# Designing a minibinder against a BrnT family toxin

The target is a BrnT family toxin from the Rhizobium/Agrobacterium group.

Target sequence: MKITFDETKRAKTLRERQLDMAHLTIDFFEHATVFEARDDRFMAIGEFDGLAVTVIFKFLGTEAISVISFRRASRKERTWI

Starting binder sequence: MKEEYYIEIKSKVDKPGEIINIPLIRKKKDGTYTIKFLYFEIEPIGNGWVKAYPRKRLKTKKGEKYEPVEISEKIEKEVKEVAEKYAKQ

Predicted starting complex, target first:
């Protein structure tokens, strides 16, 4: 399974938040606490490079995880790490 | 002689020897989930089907190593259900 994302969204997220979607790995998702979201999406809360982060994603079949959003976790979200 | 254990699943991956991973979603009592990724080395057999040989992922200093592993009948059933669900998407 590959990790994919929109390149324009990746660049914006890196510029504005200093988080690079291309650095996410399967290991992040394996250790995250996961919630269901709307439209077959999920929210993964976990640690990335020592930071508490939240990733919105969906599965593209068994072939990929599509990263939709990558940001710092909120105070409430951090309680799940 | 001895045939290596495999299962047959639906997959769009068609490259022989590729390692794929299958996500199994585990619901916890608190209403959250975790994801368990299971790894398979594949051999395509046509018409969207593959032979999938279960692998254990081992991290090393040089990267990743995959070794044969056995999976339970329950896990096999779950993997087949996930693969079929995503084949319909």
């Amino acid at each position: 399974m590959k990790i994919t994302f929109d390149e324009t969204k990746r660049a914006k997220t890196l510029r504005e938040r200093q988080l690079d979607m291309a650095h996410l790995t399967i290991d992040f998702f394996e250790h995250a606490t996961v919630f269901e979201a709307r439209d077959d999406r999920f929210m993964a809360i976990g640690e990335f490079d020592g930071l508490a982060v939240t990733v919105i994603f969906k599965f593209l079949g068994t072939e990929a995880i599509s990263v939709i959003s990558f940001r710092r976790a909120s105070r409430k979200e951090r309680t799940w790490i | 002689m001895k045939e290596e254990y495999y299962i047959e699943i639906k997959s769009k991956v068609d490259k022989p020897g590729e390692i794929i991973n299958i996500p199994l979603i585990r619901k916890k009592k608190d209403g959250t989930y975790t994801i368990k990724f299971l790894y398979f080395e594949i051999e395509p057999i046509g018409n969207g089907w593959v032979k999938a040989y279960p692998r254990k992922r081992l991290k090393t200093k040089k990267g990743e190593k995959y070794e044969p592993v056995e999976i339970s009948e329950k896990i096999e059933k779950e993997v087949k259900e996930v693969a079929e669900k995503y084949a319909k998407q």

All structures and outcomes here are computed predictions, not laboratory measurements.

## K59Y

Binder K59, on strand 4, forms a salt bridge with target D27. Replacing it with tyrosine leaves the prediction essentially unchanged, so the starting design stays. Y59 hydrogen bonds to the same aspartate, suggesting that a neutral polar contact can stand in for the charge pair.

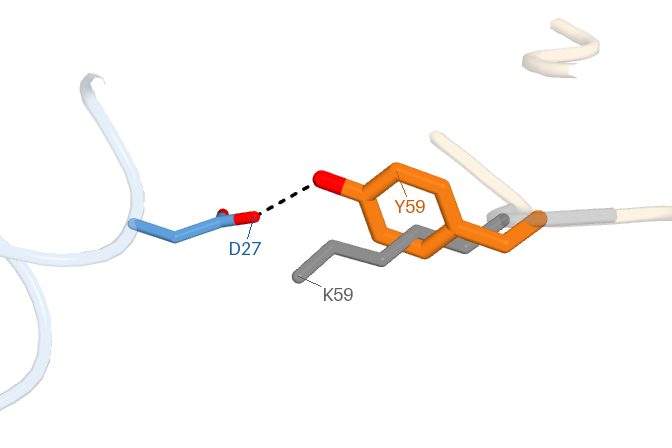
K59Y beside target D27, with the old side chain gray, the new one orange and the target blue. Dashes in these pictures mark polar contacts in a single prediction; the text goes by what most predictions agree on, which may be fewer bonds.

## I25L + T32S

On binder strand 2, I25 touches target F59; on strand 3, T32 rests against target T33, F35 and W80. The pair brings a predicted gain and is carried forward. L25 now meets target F42, while the smaller S32 keeps only F35. Leucine may fit this aromatic surface better, but neither replacement is tested alone.

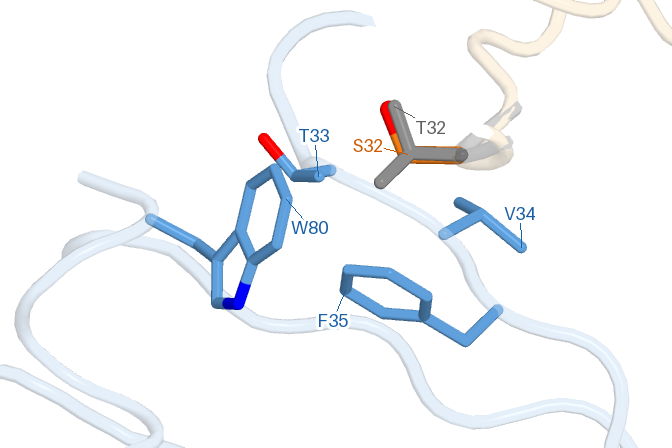
T32S with target T33, V34, F35 and W80.

## F37H + K59L

Binder F37, on strand 3, lies against target I26, F29, E30 and I65, while K59 pairs with target D27. The result is a large predicted loss, and the candidate is dropped. H37 touches target M1, I26 and E30, and L59 finds no lasting partner. Poorer hydrophobic packing and the missing salt bridge could both contribute.

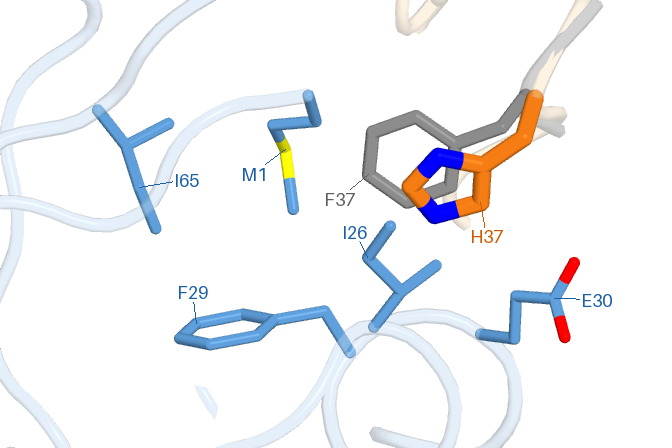
F37H with target M1, I26, F29, E30 and I65.

## V82D

V82, in the binder's helix, only grazes target T62. Aspartate here gives a predicted loss and is not kept. D82 has no stable target contact. Binder K10 and S11 gain hydrogen bonds to target E63, but packing against target F57, E63 and I65 is lost. A charge at this formerly hydrophobic position may shift how the binder sits.

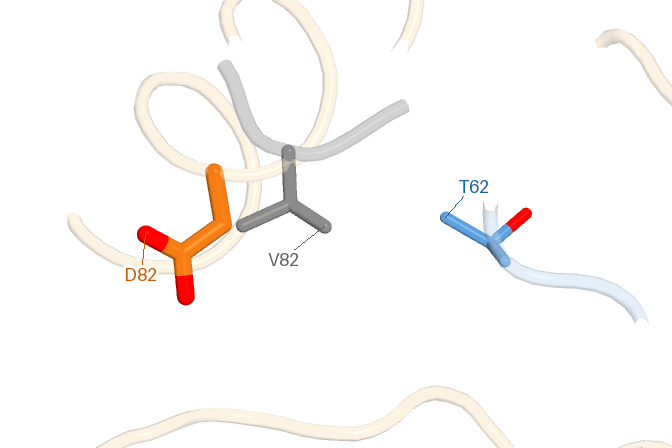
V82D near target T62.

## F37R

Arginine replaces binder F37, whose ring covers target I26, F29, E30 and I65. A large predicted loss follows, so phenylalanine stays. R37 forms a salt bridge with target E30 and touches M1 and I26, but leaves F29 and I65. The charge pair apparently cannot make up for the ring's hydrophobic packing.

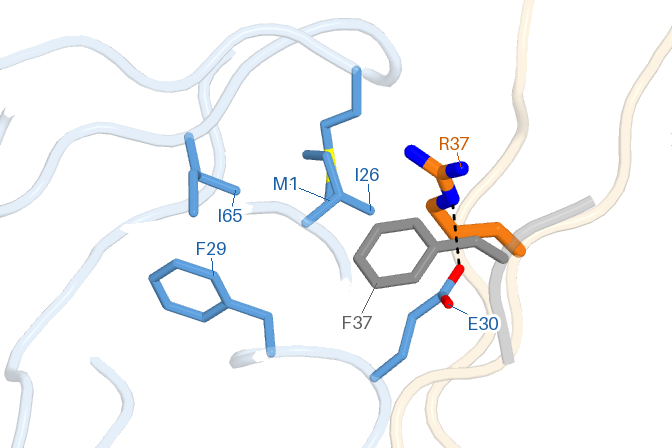
F37R with target M1, I26, F29, E30 and I65.

## Y86I

Y86, in the binder's helix, lies against target F59, G61 and T62. With isoleucine, the candidate shows a predicted loss and is set aside. I86 keeps G61 and T62 but misses F59, and binder K12 loses target E63. The shorter, β-branched side chain may lack the necessary reach.

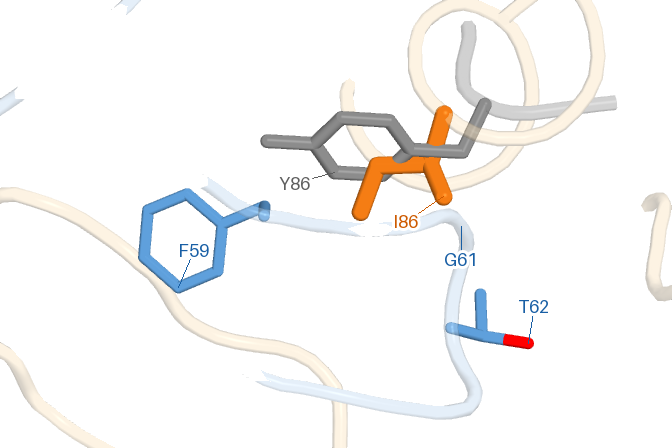
Y86I with target F59, G61 and T62.

## P23W + D30V

Binder P23, on strand 2, nestles against target M1 and F59, and D30, in a binder loop, touches target W80. Together the replacements cause a large predicted loss and are discarded. The binder cannot be placed reliably, so its new contacts are unknown. Tryptophan might crowd the proline's site, though either change could be responsible.

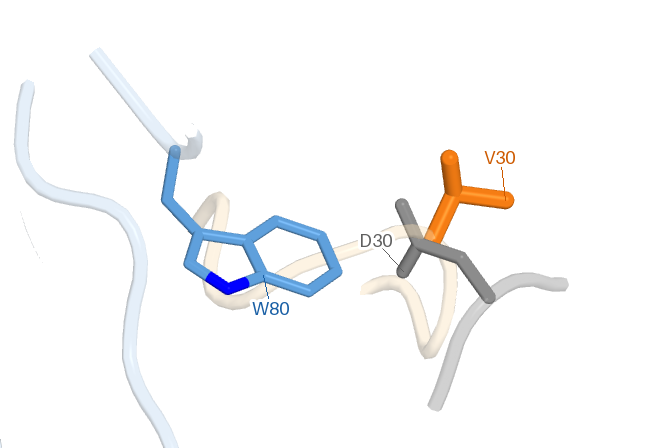
D30V, overlaid on the earlier design's pose, beside target W80.

## Y86L

Leucine now replaces binder Y86, the neighbor of target F59, G61 and T62. This is a predicted gain, making the candidate the best design so far. L86 preserves those contacts, while binder S11 gains a hydrogen bond to target T62 and binder V13 meets target E63. Leucine branches farther from the backbone than isoleucine and suits helices better than either isoleucine or tyrosine, which may explain its advantage.

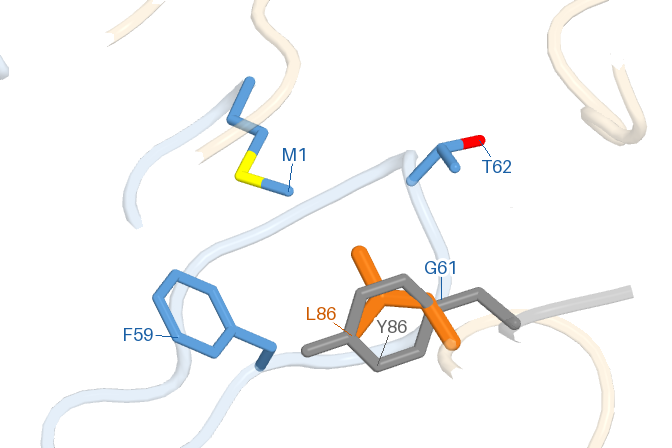
Y86L with target M1, F59, G61 and T62.

## F37L

Binder F37, against target I26, F29, E30 and I65, becomes leucine. The outcome is a predicted loss, and F37 is retained. L37 reaches only I26 and E30. Hydrophobicity alone seems insufficient when the side chain is too small to span the patch.

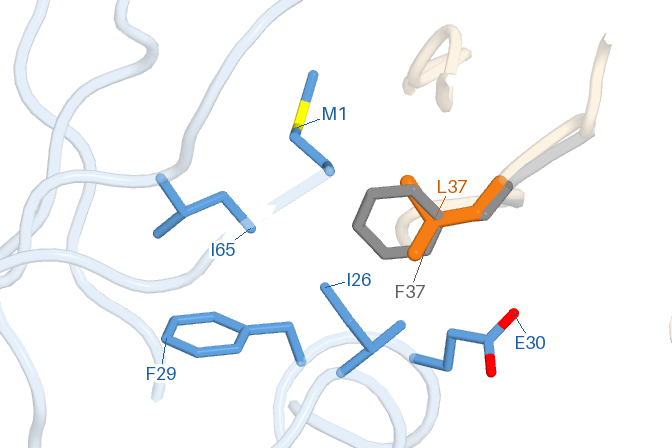
F37L with target M1, I26, F29, E30 and I65.

## N21I + R57H

Binder N21, on strand 2, touches target M1 and hydrogen bonds to its backbone. Binder R57, on strand 4, forms salt bridges with target D27 and E30. Replacing both produces a predicted loss, and neither change is kept. I21 still touches M1 but its side chain cannot hydrogen bond, and H57 has no steady partner. Binder Y39 also loses its hydrogen bond to target E30. Any of these missing polar contacts could matter.

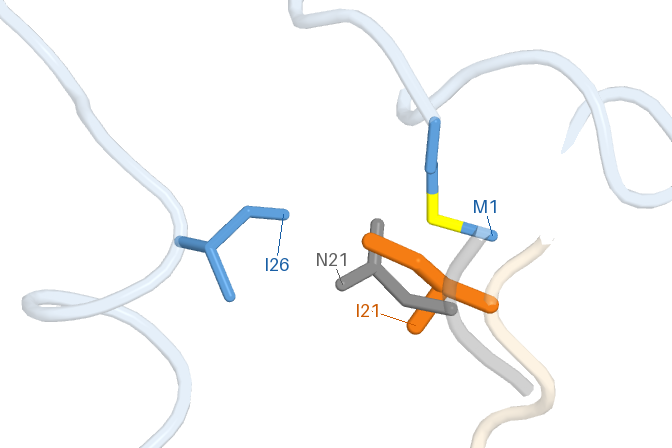
N21I with target M1 and I26.

## N21M + S32I

Binder N21 hydrogen bonds to target M1, and binder S32 touches target F35. This candidate registers a predicted loss and is dropped. M21 contacts target M1 and I26 without the side-chain hydrogen bond, while I32 adds target W80. Binder I19 gains a backbone hydrogen bond to M1, but binder P23, D30 and Y33 each lose packing. The new contacts may come at the expense of more useful ones.

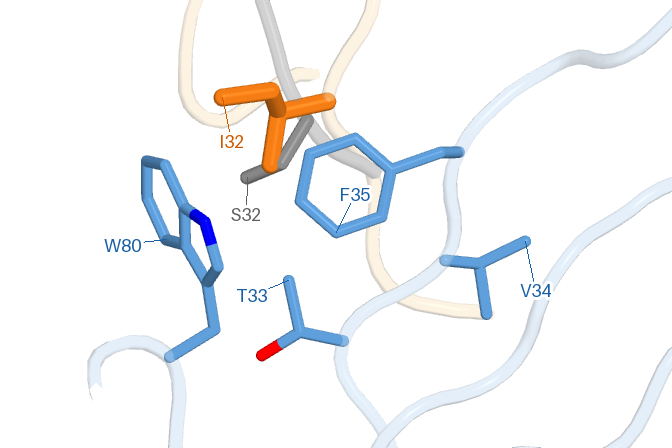
S32I with target T33, V34, F35 and W80.

## K10Y + V13E

K10, on binder strand 1, just brushes target T62, and V13, in a binder loop, touches target E63. A predicted gain makes this the best design so far. Y10 still only brushes T62, and E13 stays against E63 despite their like charges. These contacts do not explain the gain, and neither replacement can be credited separately.

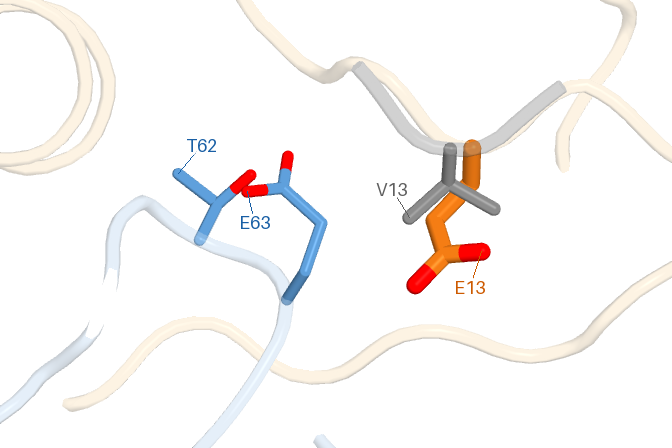
V13E with target T62 and E63.

## D30N

Binder D30, against target W80, becomes its neutral counterpart, asparagine. The prediction holds about level, and D30 remains. N30 makes the same contact, so the negative charge appears dispensable.

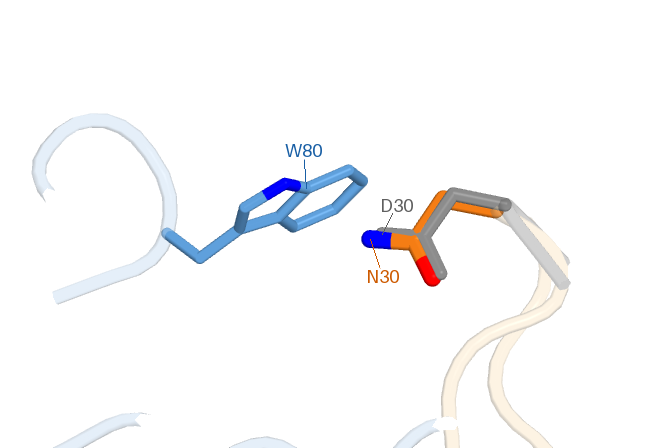
D30N beside target W80.

## E13I + L86I

Binder E13 touches target E63, while binder L86 covers target F59, G61 and T62. Isoleucine at both positions brings a large predicted loss and is rejected. I13 keeps E63, but I86 again misses F59, and binder Q89 loses its hydrogen bond to that residue's backbone. This echoes Y86I, although E13I may add to the cost.

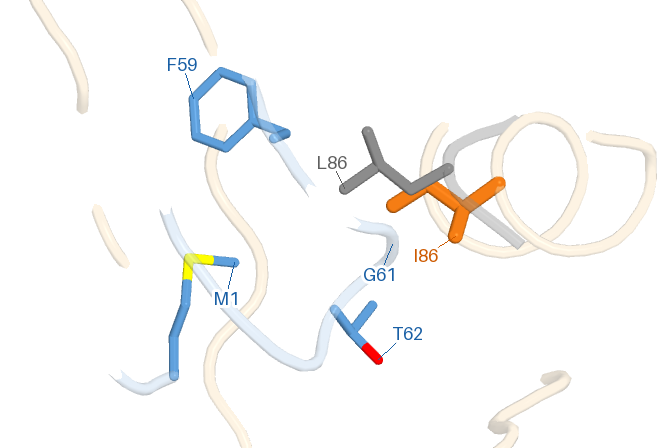
L86I with target M1, F59, G61 and T62.

## N21I

Binder N21, hydrogen bonded to the backbone of target M1, is now replaced on its own. It comes out as a predicted loss, so asparagine stays. I21 touches target M1 and I26 but gives up the hydrogen bond, which seems worth more than the added hydrophobic contact.

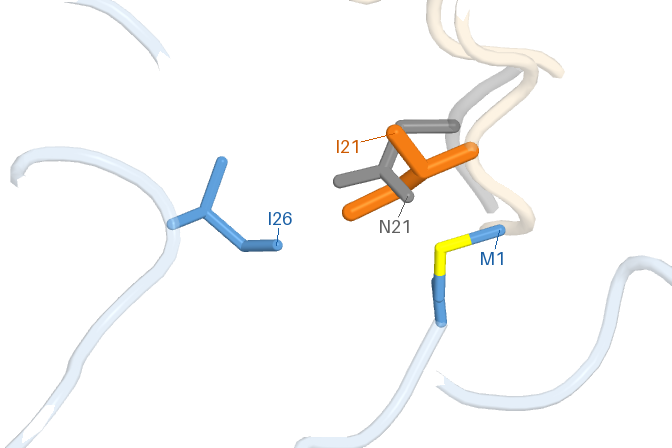
N21I with target M1 and I26.

## F37K

Lysine takes the place of binder F37, which contacts target I26, F29, E30 and I65. The predicted loss is large, and the candidate is discarded. No reliable arrangement of the complex emerges. As with arginine, a flexible, charged side chain probably suits this mostly hydrophobic patch poorly.

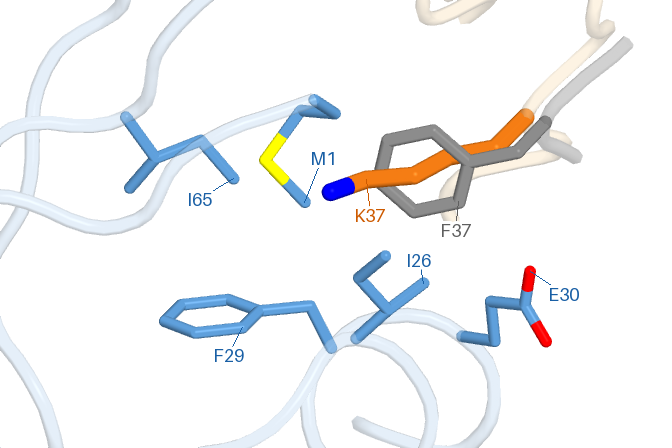
F37K with target M1, I26, F29, E30 and I65.

## F37W

Binder F37, over target I26, F29, E30 and I65, becomes tryptophan. This yields a large predicted loss, leaving F37 in place. W37 keeps all those partners and adds target M1, so the contacts alone do not explain the result. The bulkier ring may fit only with strain.

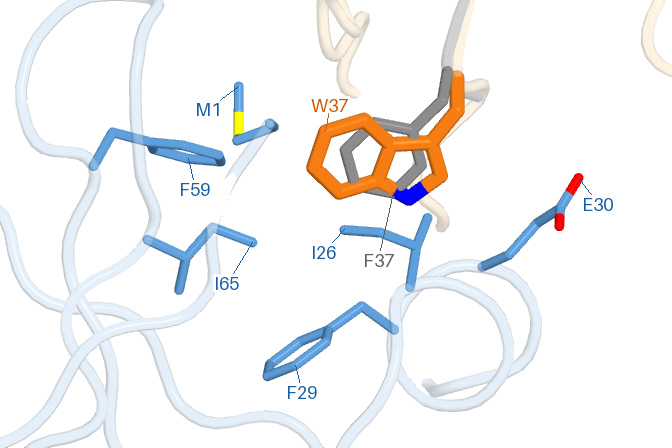
F37W with target M1, I26, F29, E30, F59 and I65.

## N21Y + I22F

On binder strand 2, N21 hydrogen bonds to target M1 and I22 touches target T62. The aromatic pair gives a large predicted loss and is not adopted. Y21 leaves M1 for target I26, while F22 keeps T62. The lost hydrogen bond matches the other N21 replacements, though added bulk at either position may contribute.

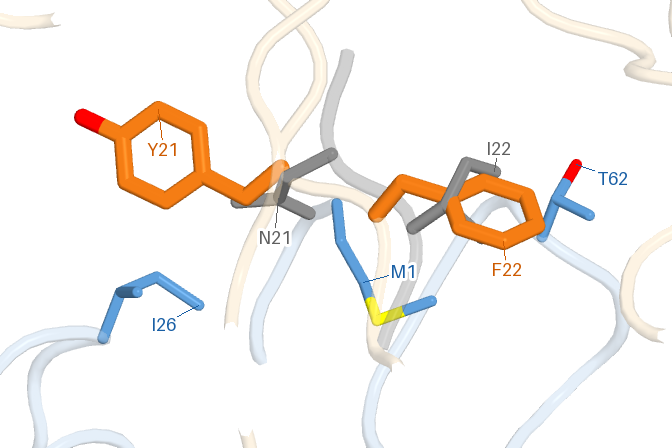
N21Y + I22F with target M1, I26 and T62.

## The final design

The best design overall carries K10Y + V13E + I25L + T32S + Y86L, a large predicted gain over the start, and its interface is modelled with confidence.

Final binder sequence: MKEEYYIEIYSKEDKPGEIINIPLLRKKKDGSYTIKFLYFEIEPIGNGWVKAYPRKRLKTKKGEKYEPVEISEKIEKEVKEVAEKLAKQ

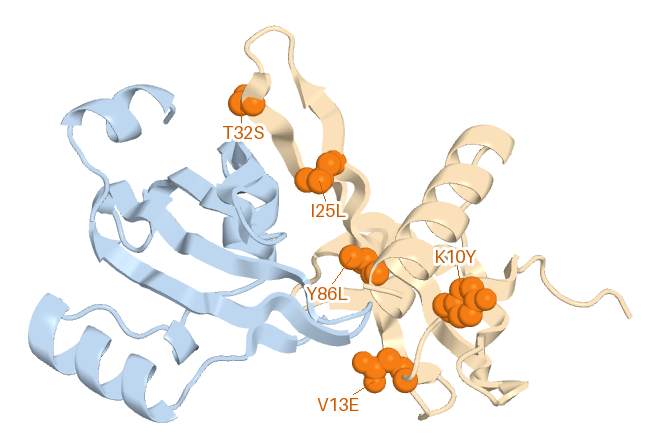
The final complex, with the target pale blue, the binder pale orange and side chains that differ from the start as orange spheres.

## What this target wants from a binder

The predictions favor hydrophobic side chains of a particular shape. Binder position 37 does best with phenylalanine, spanning target I26, F29, E30 and I65; smaller, larger and charged alternatives all fare worse. Position 86 favors leucine, which reaches target F59, over tyrosine or isoleucine. Binder L25 with S32, and Y10 with E13, are supported only as pairs.

Among polar contacts, the predictions favor binder N21 hydrogen bonding to the backbone of target M1. They also support keeping binder R57 and a polar residue at 59 opposite the target's acidic D27 and E30, although the losses there come from combined replacements. Binder Y33 pairs backbone to backbone with target V34, but its side-chain preference is untested.

The changes they disfavor include aspartate at binder position 82, hydrophobic replacements for N21 and, less certainly, bulk at P23. Touching more of the target does not by itself bring a predicted gain.